# Nanobody substitutions against a DUF4440 protein

The target is a DUF4440 domain-containing protein from Alphaproteobacteria.

Target sequence: MNNHDAKELLRVYEQYMACFLANDMDGINSLVTFPITYIADGQAKQLYSFPITPKEMMESKAWDTTIDVQTHVHGVNSSKGHIVSSGTRIRKDQSIIEKYTAFYAFTKTNNCWKMFAISDVILDLQVS

Starting nanobody, numbered sequentially along the chain: EVQLVESGGGLVQAGGSLRLSCVASGITLSGRILAWYRQPPGNERDWVATIYEEKKYYADSVKGRFTVSRDNAKNTLYLQMNSLEPEDTATYYCWDFRNNIWGQGTLVTVSS

The two are predicted to dock like this:
Amino acid sequence: MNNHDAKELLRVYEQYMACFLANDMDGINSLVTFPITYIADGQAKQLYSFPITPKEMMESKAWDTTIDVQTHVHGVNSSKGHIVSSGTRIRKDQSIIEKYTAFYAFTKTNNCWKMFAISDVILDLQVS
Amino acid sequence: EVQLVESGGGLVQAGGSLRLSCVASGITLSGRILAWYRQPPGNERDWVATIYEEKKYYADSVKGRFTVSRDNAKNTLYLQMNSLEPEDTATYYCWDFRNNIWGQGTLVTVSS
Repeated sequence: MNNHDAKELLRVYEQYMACFLANDMDGINSLVTFPITYIADGQAKQLYSFPITPKEMMESKAWDTTIDVQTHVHGVNSSKGHIVSSGTRIRKDQSIIEKYTAFYAFTKTNNCWKMFAISDVILDLQVS
Repeated sequence: EVQLVESGGGLVQAGGSLRLSCVASGITLSGRILAWYRQPPGNERDWVATIYEEKKYYADSVKGRFTVSRDNAKNTLYLQMNSLEPEDTATYYCWDFRNNIWGQGTLVTVSS
């Protein structure tokens, strides 16, 4: 595993998180290859818009920010990499909305890392 | 061991300026997602600004008036607040996303 590639990929993932926390959809979209594959509810769907948006999360769940995030690169080379990340979504009063884990696949084309698949799991009902 | 300490708050007249500082110890701020939040008296905490690498993001209510910056050599995060309004009155907190660590806060009071 190339430590340089892992460091680059982690940096791109953290840029995605910075955009997400700031409700910057243009920034998020710039880090994605569309169509993106969204894997949820036993299905894989090809989407032409990002499936998990901060705006919808704020409006539907009263999301304020995400805490206790743990992020790991799980395999990377010069053209492809995998990230698994988990976190806790909270409201402004710091009450917990849900806990999640998500898998992200990235590809590097023209020296630019972009996300092309995402699979998430909401853990709220099964987290102790 | 890891601490974030805010300073620079105080009383200021509407239209004035303040610069807040957040000094970190026990961690290095370089390469981290860092943010400013504020909590108006009797209200919930609101996001103000985020910085990551060279990218800076602001809440709509402060765009054009506030600037977030970081000095890696001093391990310090800054918030420059210009054209202050009474609605900016709040306790301001810095936040390190990776460790979920908050400072103790610094109070800014903007009088009309």

All structures and binding effects described here are inferred by computation, and none has been observed experimentally.

## The CDR loops and the target's helical face

What happens when the starting nanobody takes Y to T at position 52 and F to I at position 97?

The design is a much poorer predicted binder. Originally, Y52 in CDR2 lies against the target's helical residues E14, Q15 and A18 and hydrogen-bonds to the backbone of R11. F97 in CDR3 rests on the target's hydrophobic M17, L21 and V69. The variant has no reliable pose, so its contacts are unknown, but short, branched side chains may cover too little of these surfaces.

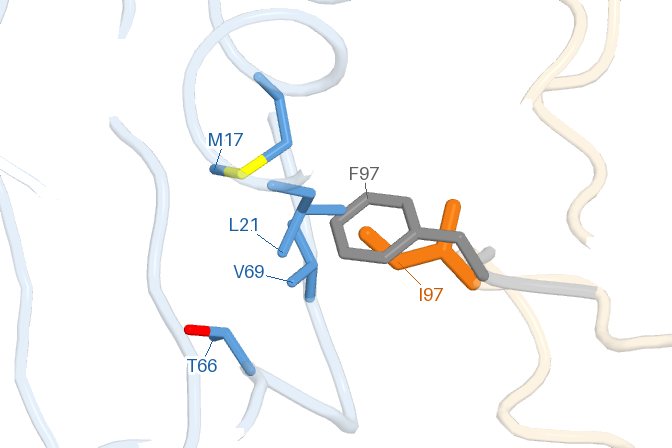
F to I at position 97 near target M17, L21, T66 and V69, with the old side chain gray, the new one orange and target residues blue. Here and below, any dashes link polar atoms that lie close in one sampled model; the text goes by what most predictions agree on, which may be fewer bonds.

How does the nanobody fare with Y to N at position 52 and F to L at position 97?

The calculation strongly disfavors it and settles on no dependable complex. Asparagine can form hydrogen bonds but lacks tyrosine's broad face, while leucine is hydrophobic but smaller than phenylalanine. Either lost ring could be responsible.

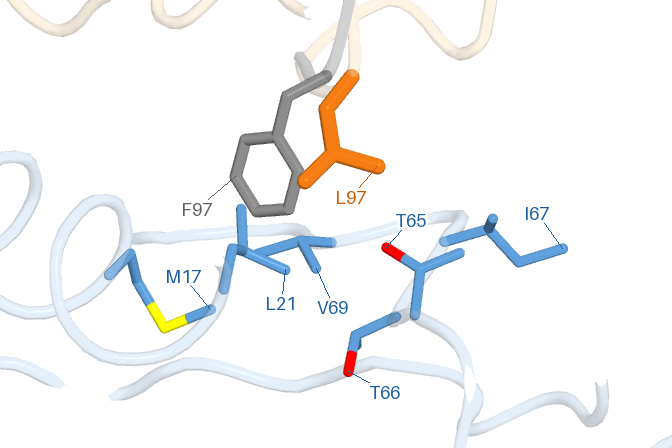
F to L at position 97, overlaid on the earlier pose, with target M17, L21, I67 and V69.

What follows from I to M at position 33 and W to H at position 95?

This design is a far poorer predicted binder. In the current lead, still the starting nanobody, I33 of CDR1 sits against target E14, M17, A18 and L21, while W95 of CDR3 only grazes L21 and the strand from T65 to I67. Methionine is more flexible than isoleucine, and histidine is smaller and more polar than tryptophan. Without a trustworthy pose, neither explanation can be checked.

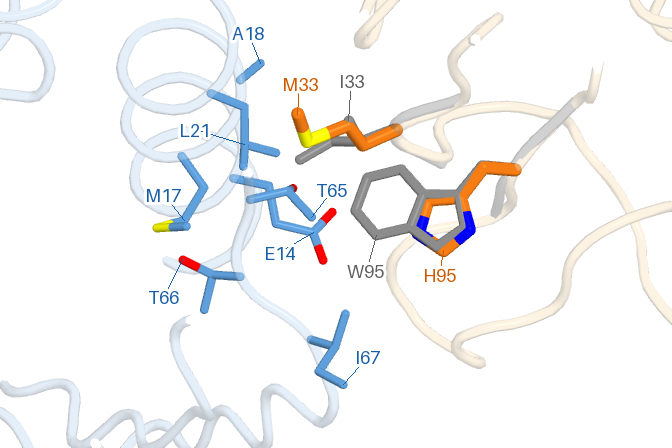
I to M at position 33 and W to H at position 95, overlaid on the earlier pose, with target E14, M17, A18, L21 and T65 to I67.

What is the effect of Y to I at position 52 together with F to L at position 97?

The pair is heavily disfavored by the calculation, and its placement is uncertain. Both replacements are hydrophobic, which suggests that hydrophobicity alone is insufficient at one or both sites. A flat ring may cover the target's small A18 and its neighbors better than a branched chain can.

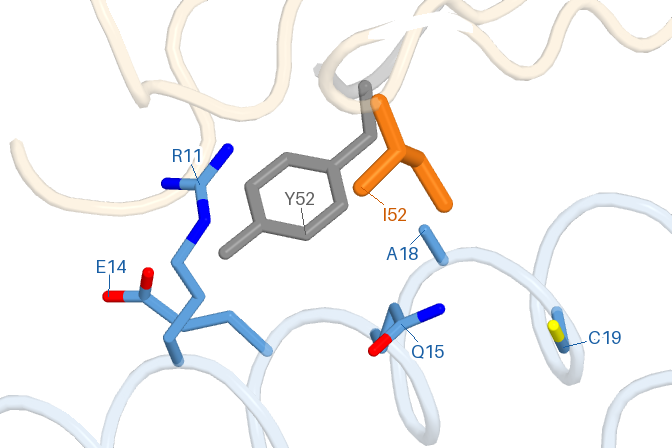
Y to I at position 52, with target R11, E14, Q15, A18 and C19.

How do Y to S at position 52 and Y to N at position 57 compare with the current lead?

They give a much poorer predicted binder, with no credible pose. The binder's Y57 normally lies over target A22 and the loop residue D24, further along the surface than Y52. Making both residues small and polar probably strips away much of CDR2's contact area, even with F97 intact.

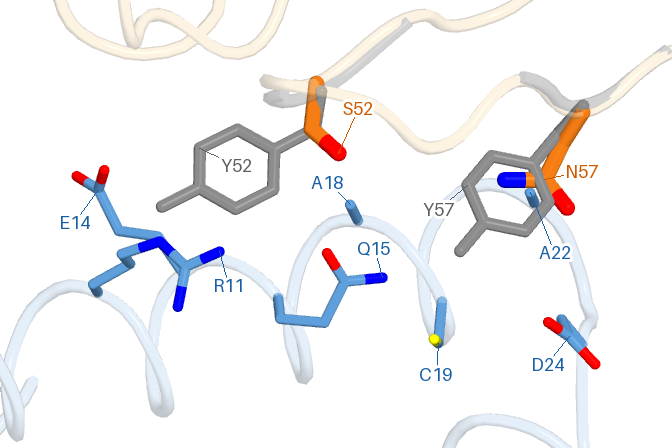
Y to N at position 57 and Y to S at position 52, overlaid on the earlier pose, with target R11, E14, Q15, A18, A22 and D24.

## Around the target's R11, Q15 and I67

What comes of E to V at position 53 and N to V at position 100?

The calculation disfavors this design by a wide margin. In the current lead, E53 of CDR2 forms a salt bridge with target R11, and N100 of CDR3 leans on target I67. Uncharged valine cannot make that bridge, which is a plausible cost. The variant cannot be placed reliably, however, and position 100 may also contribute.

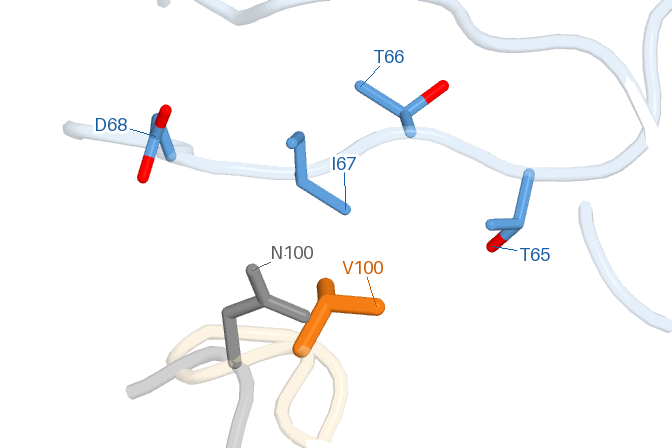
N to V at position 100, with target T65, T66, I67 and D68.

How does the design respond to I to W at position 33 and N to R at position 100?

It becomes a far poorer predicted binder, again without a dependable pose. Tryptophan may be too bulky for the space isoleucine occupies against target M17 and A18. Arginine, meanwhile, brings a long, charged chain to a site beside the target's hydrophobic I67.

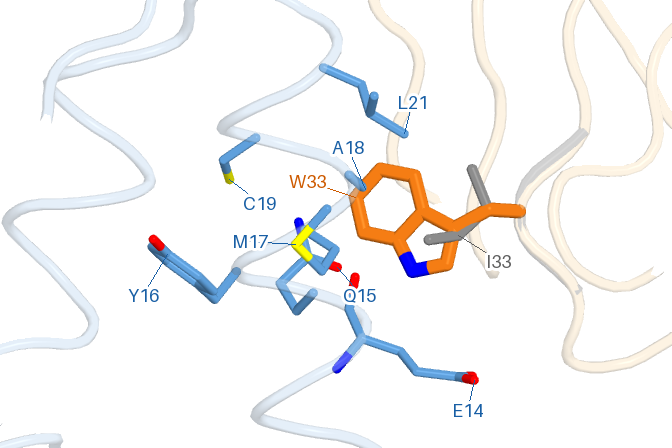
I to W at position 33, overlaid on the earlier pose, with target E14, M17, A18 and L21.

What about Y to L at position 52 with F to Y at position 97?

This combination is strongly disfavored, and the calculation yields no convincing complex. Position 97 keeps its ring and adds a hydroxyl, whereas position 52 loses both its ring and its hydrogen-bonding group. The latter is the larger chemical change, although this design alone cannot assign the cause.

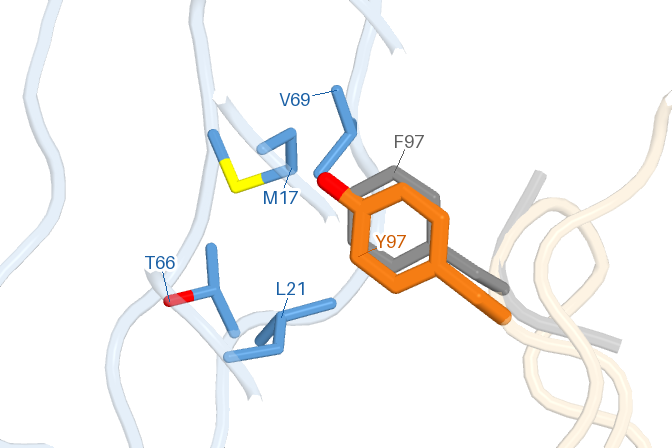
F to Y at position 97, with target M17, L21, T66 and V69.

What results from K to S at position 55 with F to Y at position 97?

The design is a better predicted binder and becomes the current lead, carrying both substitutions forward. In CDR2, the long K55 only brushes target Q15, whereas the short S55 hydrogen-bonds to it. The binder's Y97 retains phenylalanine's contacts with target M17, L21 and V69. The new hydrogen bond may explain the gain, but it is not tested alone. Since tyrosine is accommodated here, L52 looks the likelier problem in the previous design.

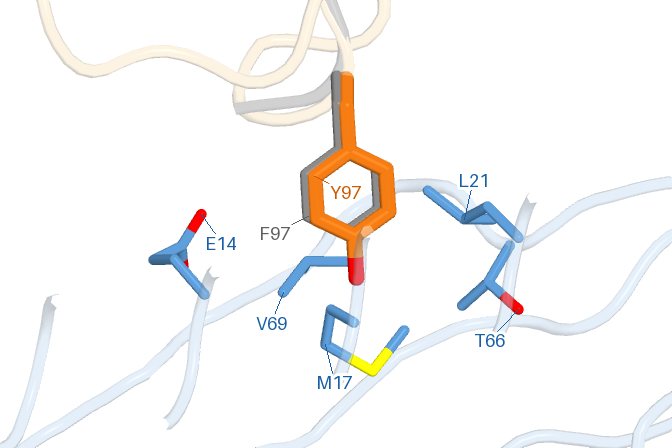
F to Y at position 97, with target E14, M17, L21, T66 and V69.

## From the target's E14 to D24

How does the current lead change with Y to F at position 52 and Y to W at position 57?

The calculation favors the new design, and both substitutions are kept. F52 gives up the hydrogen bond to the target's R11 backbone but still covers E14, Q15 and A18, suggesting that the ring matters more than the hydroxyl.

In the preceding lead, Y57 hydrogen-bonds to target Q15 and contacts C19, A22 and D24. W57 loses that bond, keeps the other contacts, reaches A18 and hydrogen-bonds to D24. Its larger ring plausibly suits a surface of small side chains, though the credit cannot be divided between the substitutions.

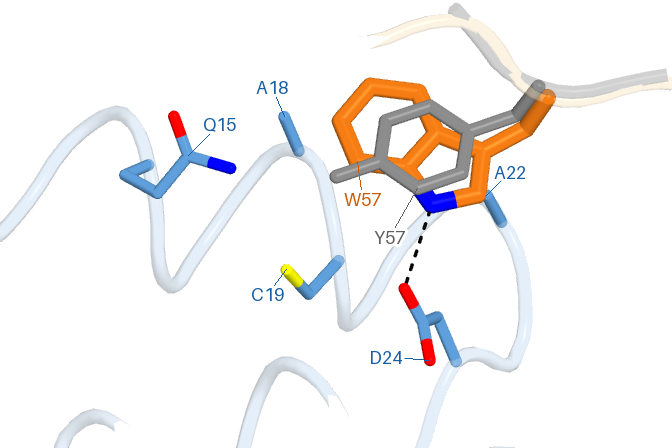
Y to W at position 57, with target Q15, A18, C19, A22 and D24.

What happens with F to V at position 52 and R to S at position 98?

The result is a much poorer predicted binder whose pose is unresolved. Valine removes the ring lying over target E14, Q15 and A18. Serine removes the charge with which R98, in CDR3, forms a salt bridge to E14 in the current lead. Both losses could matter.

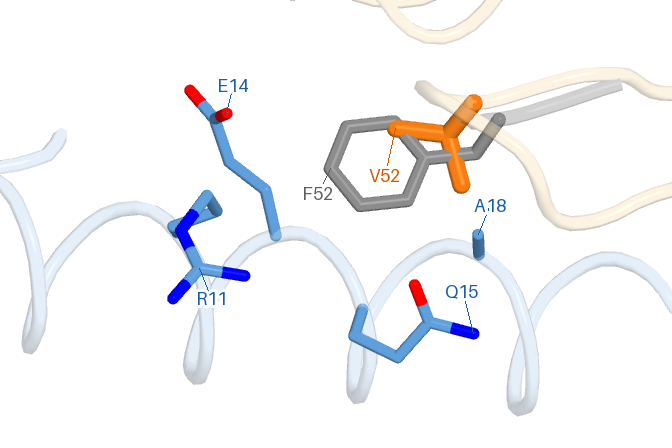
F to V at position 52, with target R11, E14, Q15 and A18.

What do Y to V at position 97 and R to A at position 98 do?

They are strongly disfavored by the calculation. V97 holds on to target L21 but loses M17 and V69, while A98 gives up the E14 salt bridge and merely skims V69. The binder's W95 gains contact with target I67, apparently too little to compensate.

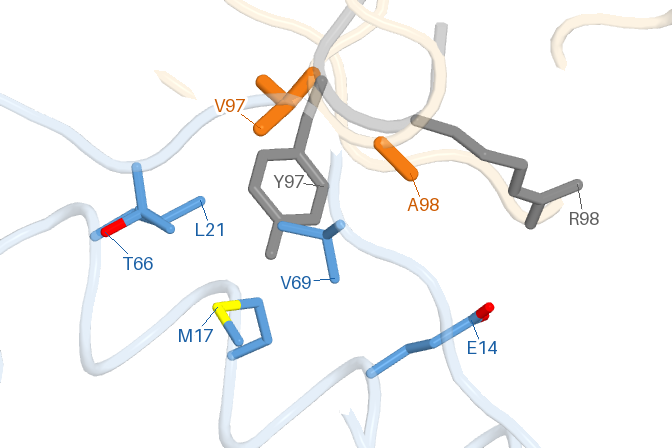
Y to V at position 97 and R to A at position 98, with target E14, M17, L21, T66 and V69.

How do I to L at position 33 and Y to L at position 97 turn out?

This design is a far poorer predicted binder. L33 keeps target A18 and L21 but loses E14 and M17. L97 keeps L21 and V69 but also loses M17, so neither residue now covers that methionine. Leucine and isoleucine are the same size, so the contacts lost at position 33 may reflect side-chain shape.

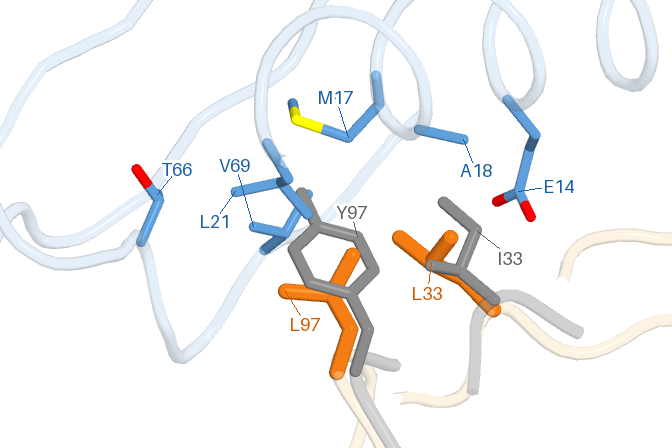
Y to L at position 97 and I to L at position 33, with target E14, M17, A18, L21 and V69.

## Neighboring positions in the binder's loops

What is the outcome of S to N at position 55 and K to T at position 56?

The calculation has no clear preference, so the current lead stays. N55 hydrogen-bonds to target Q15 as serine does, and neither residue at position 56 makes a lasting contact with the target. Either small polar side chain seems adequate at position 55.

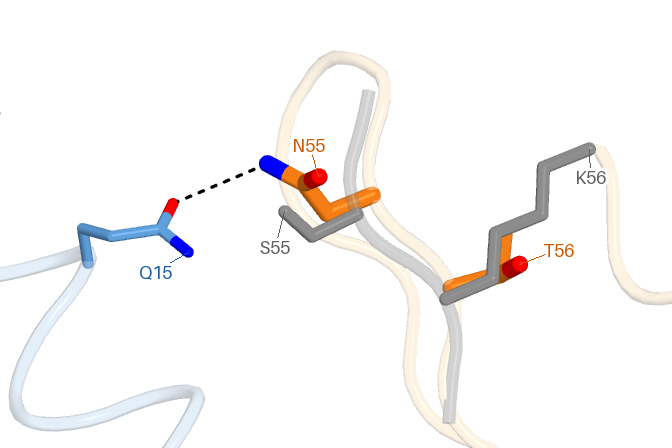
S to N at position 55 and K to T at position 56, with target Q15.

How does the nanobody do with Y to P at position 97 and R to K at position 98?

It is a poorer predicted binder. P97 loses target M17 and only grazes L21 and T66 to V69. K98 remains positive but makes no salt bridge to E14, lightly meeting D68 and V69 instead. New contacts from the binder's W95 to target T65 and I67 do not make up the difference. Arginine's reach may matter, or proline may reshape the loop.

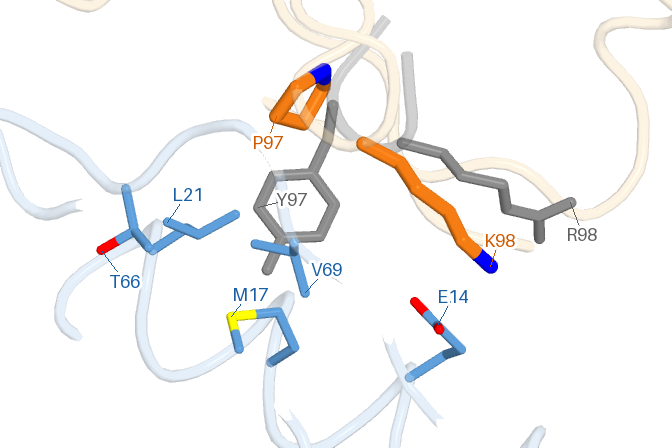
Y to P at position 97 and R to K at position 98, with target E14, M17, L21, T66 and V69.

What follows from S to E at position 30 and N to G at position 99?

The design is favored by the calculation and becomes the current lead. Neither position 30 in CDR1 nor position 99 in CDR3 makes sustained contact with the target, before or after. The binder's W95 gains contact with target T65, perhaps because glycine lets CDR3 settle differently, but the contacts do not clearly explain the improvement.

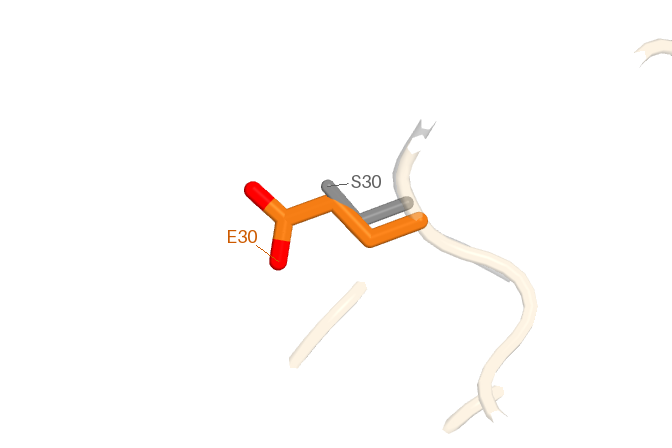
S to E at position 30, with no target residue near enough to be drawn.

## The whole interface

This last design is the best overall and a far better predicted binder than the start, with a confidently modelled interface. It carries E30, F52, S55, W57, Y97 and G99.

Final nanobody: EVQLVESGGGLVQAGGSLRLSCVASGITLEGRILAWYRQPPGNERDWVATIFEESKWYADSVKGRFTVSRDNAKNTLYLQMNSLEPEDTATYYCWDYRGNIWGQGTLVTVSS

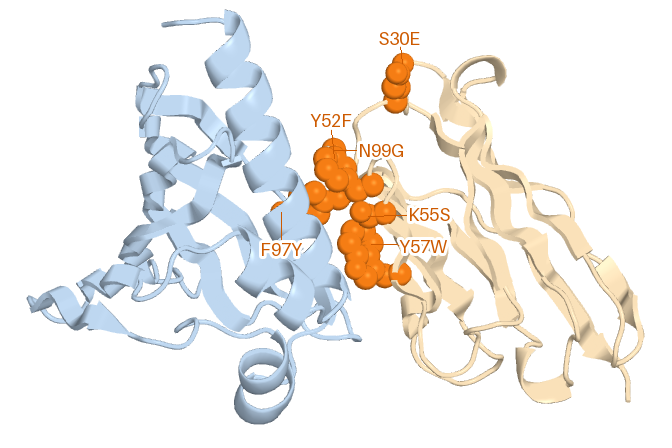
The final complex, with the target pale blue, the binder pale orange and side chains that differ from the start as orange spheres.

What does this target want from a binder?

Because the substitutions come in pairs, single-position preferences remain inferences. The predictions favor aromatic rings at three binder positions: F52 over target E14, Q15 and A18; W57 over A18, C19, A22 and D24; and Y97 against L21 and V69. They also favor keeping isoleucine at position 33, beside target M17 and A18.

Around these, the favored design pairs binder E53 with target R11 and binder R98 with target E14, and has a small hydrogen-bonding residue at position 55 for Q15. The binder's W95 and N100 meet the target strand at T65 and I67. In the framework, the unvaried W47 contacts target A22, while E44 and D46 engage K92.

The calculations argue against nonaromatic residues at positions 52 and 97, and against removing the salt-bridging side chains at 53 and 98. Every design that replaces I33 is also disfavored, even with a substitution as modest as leucine.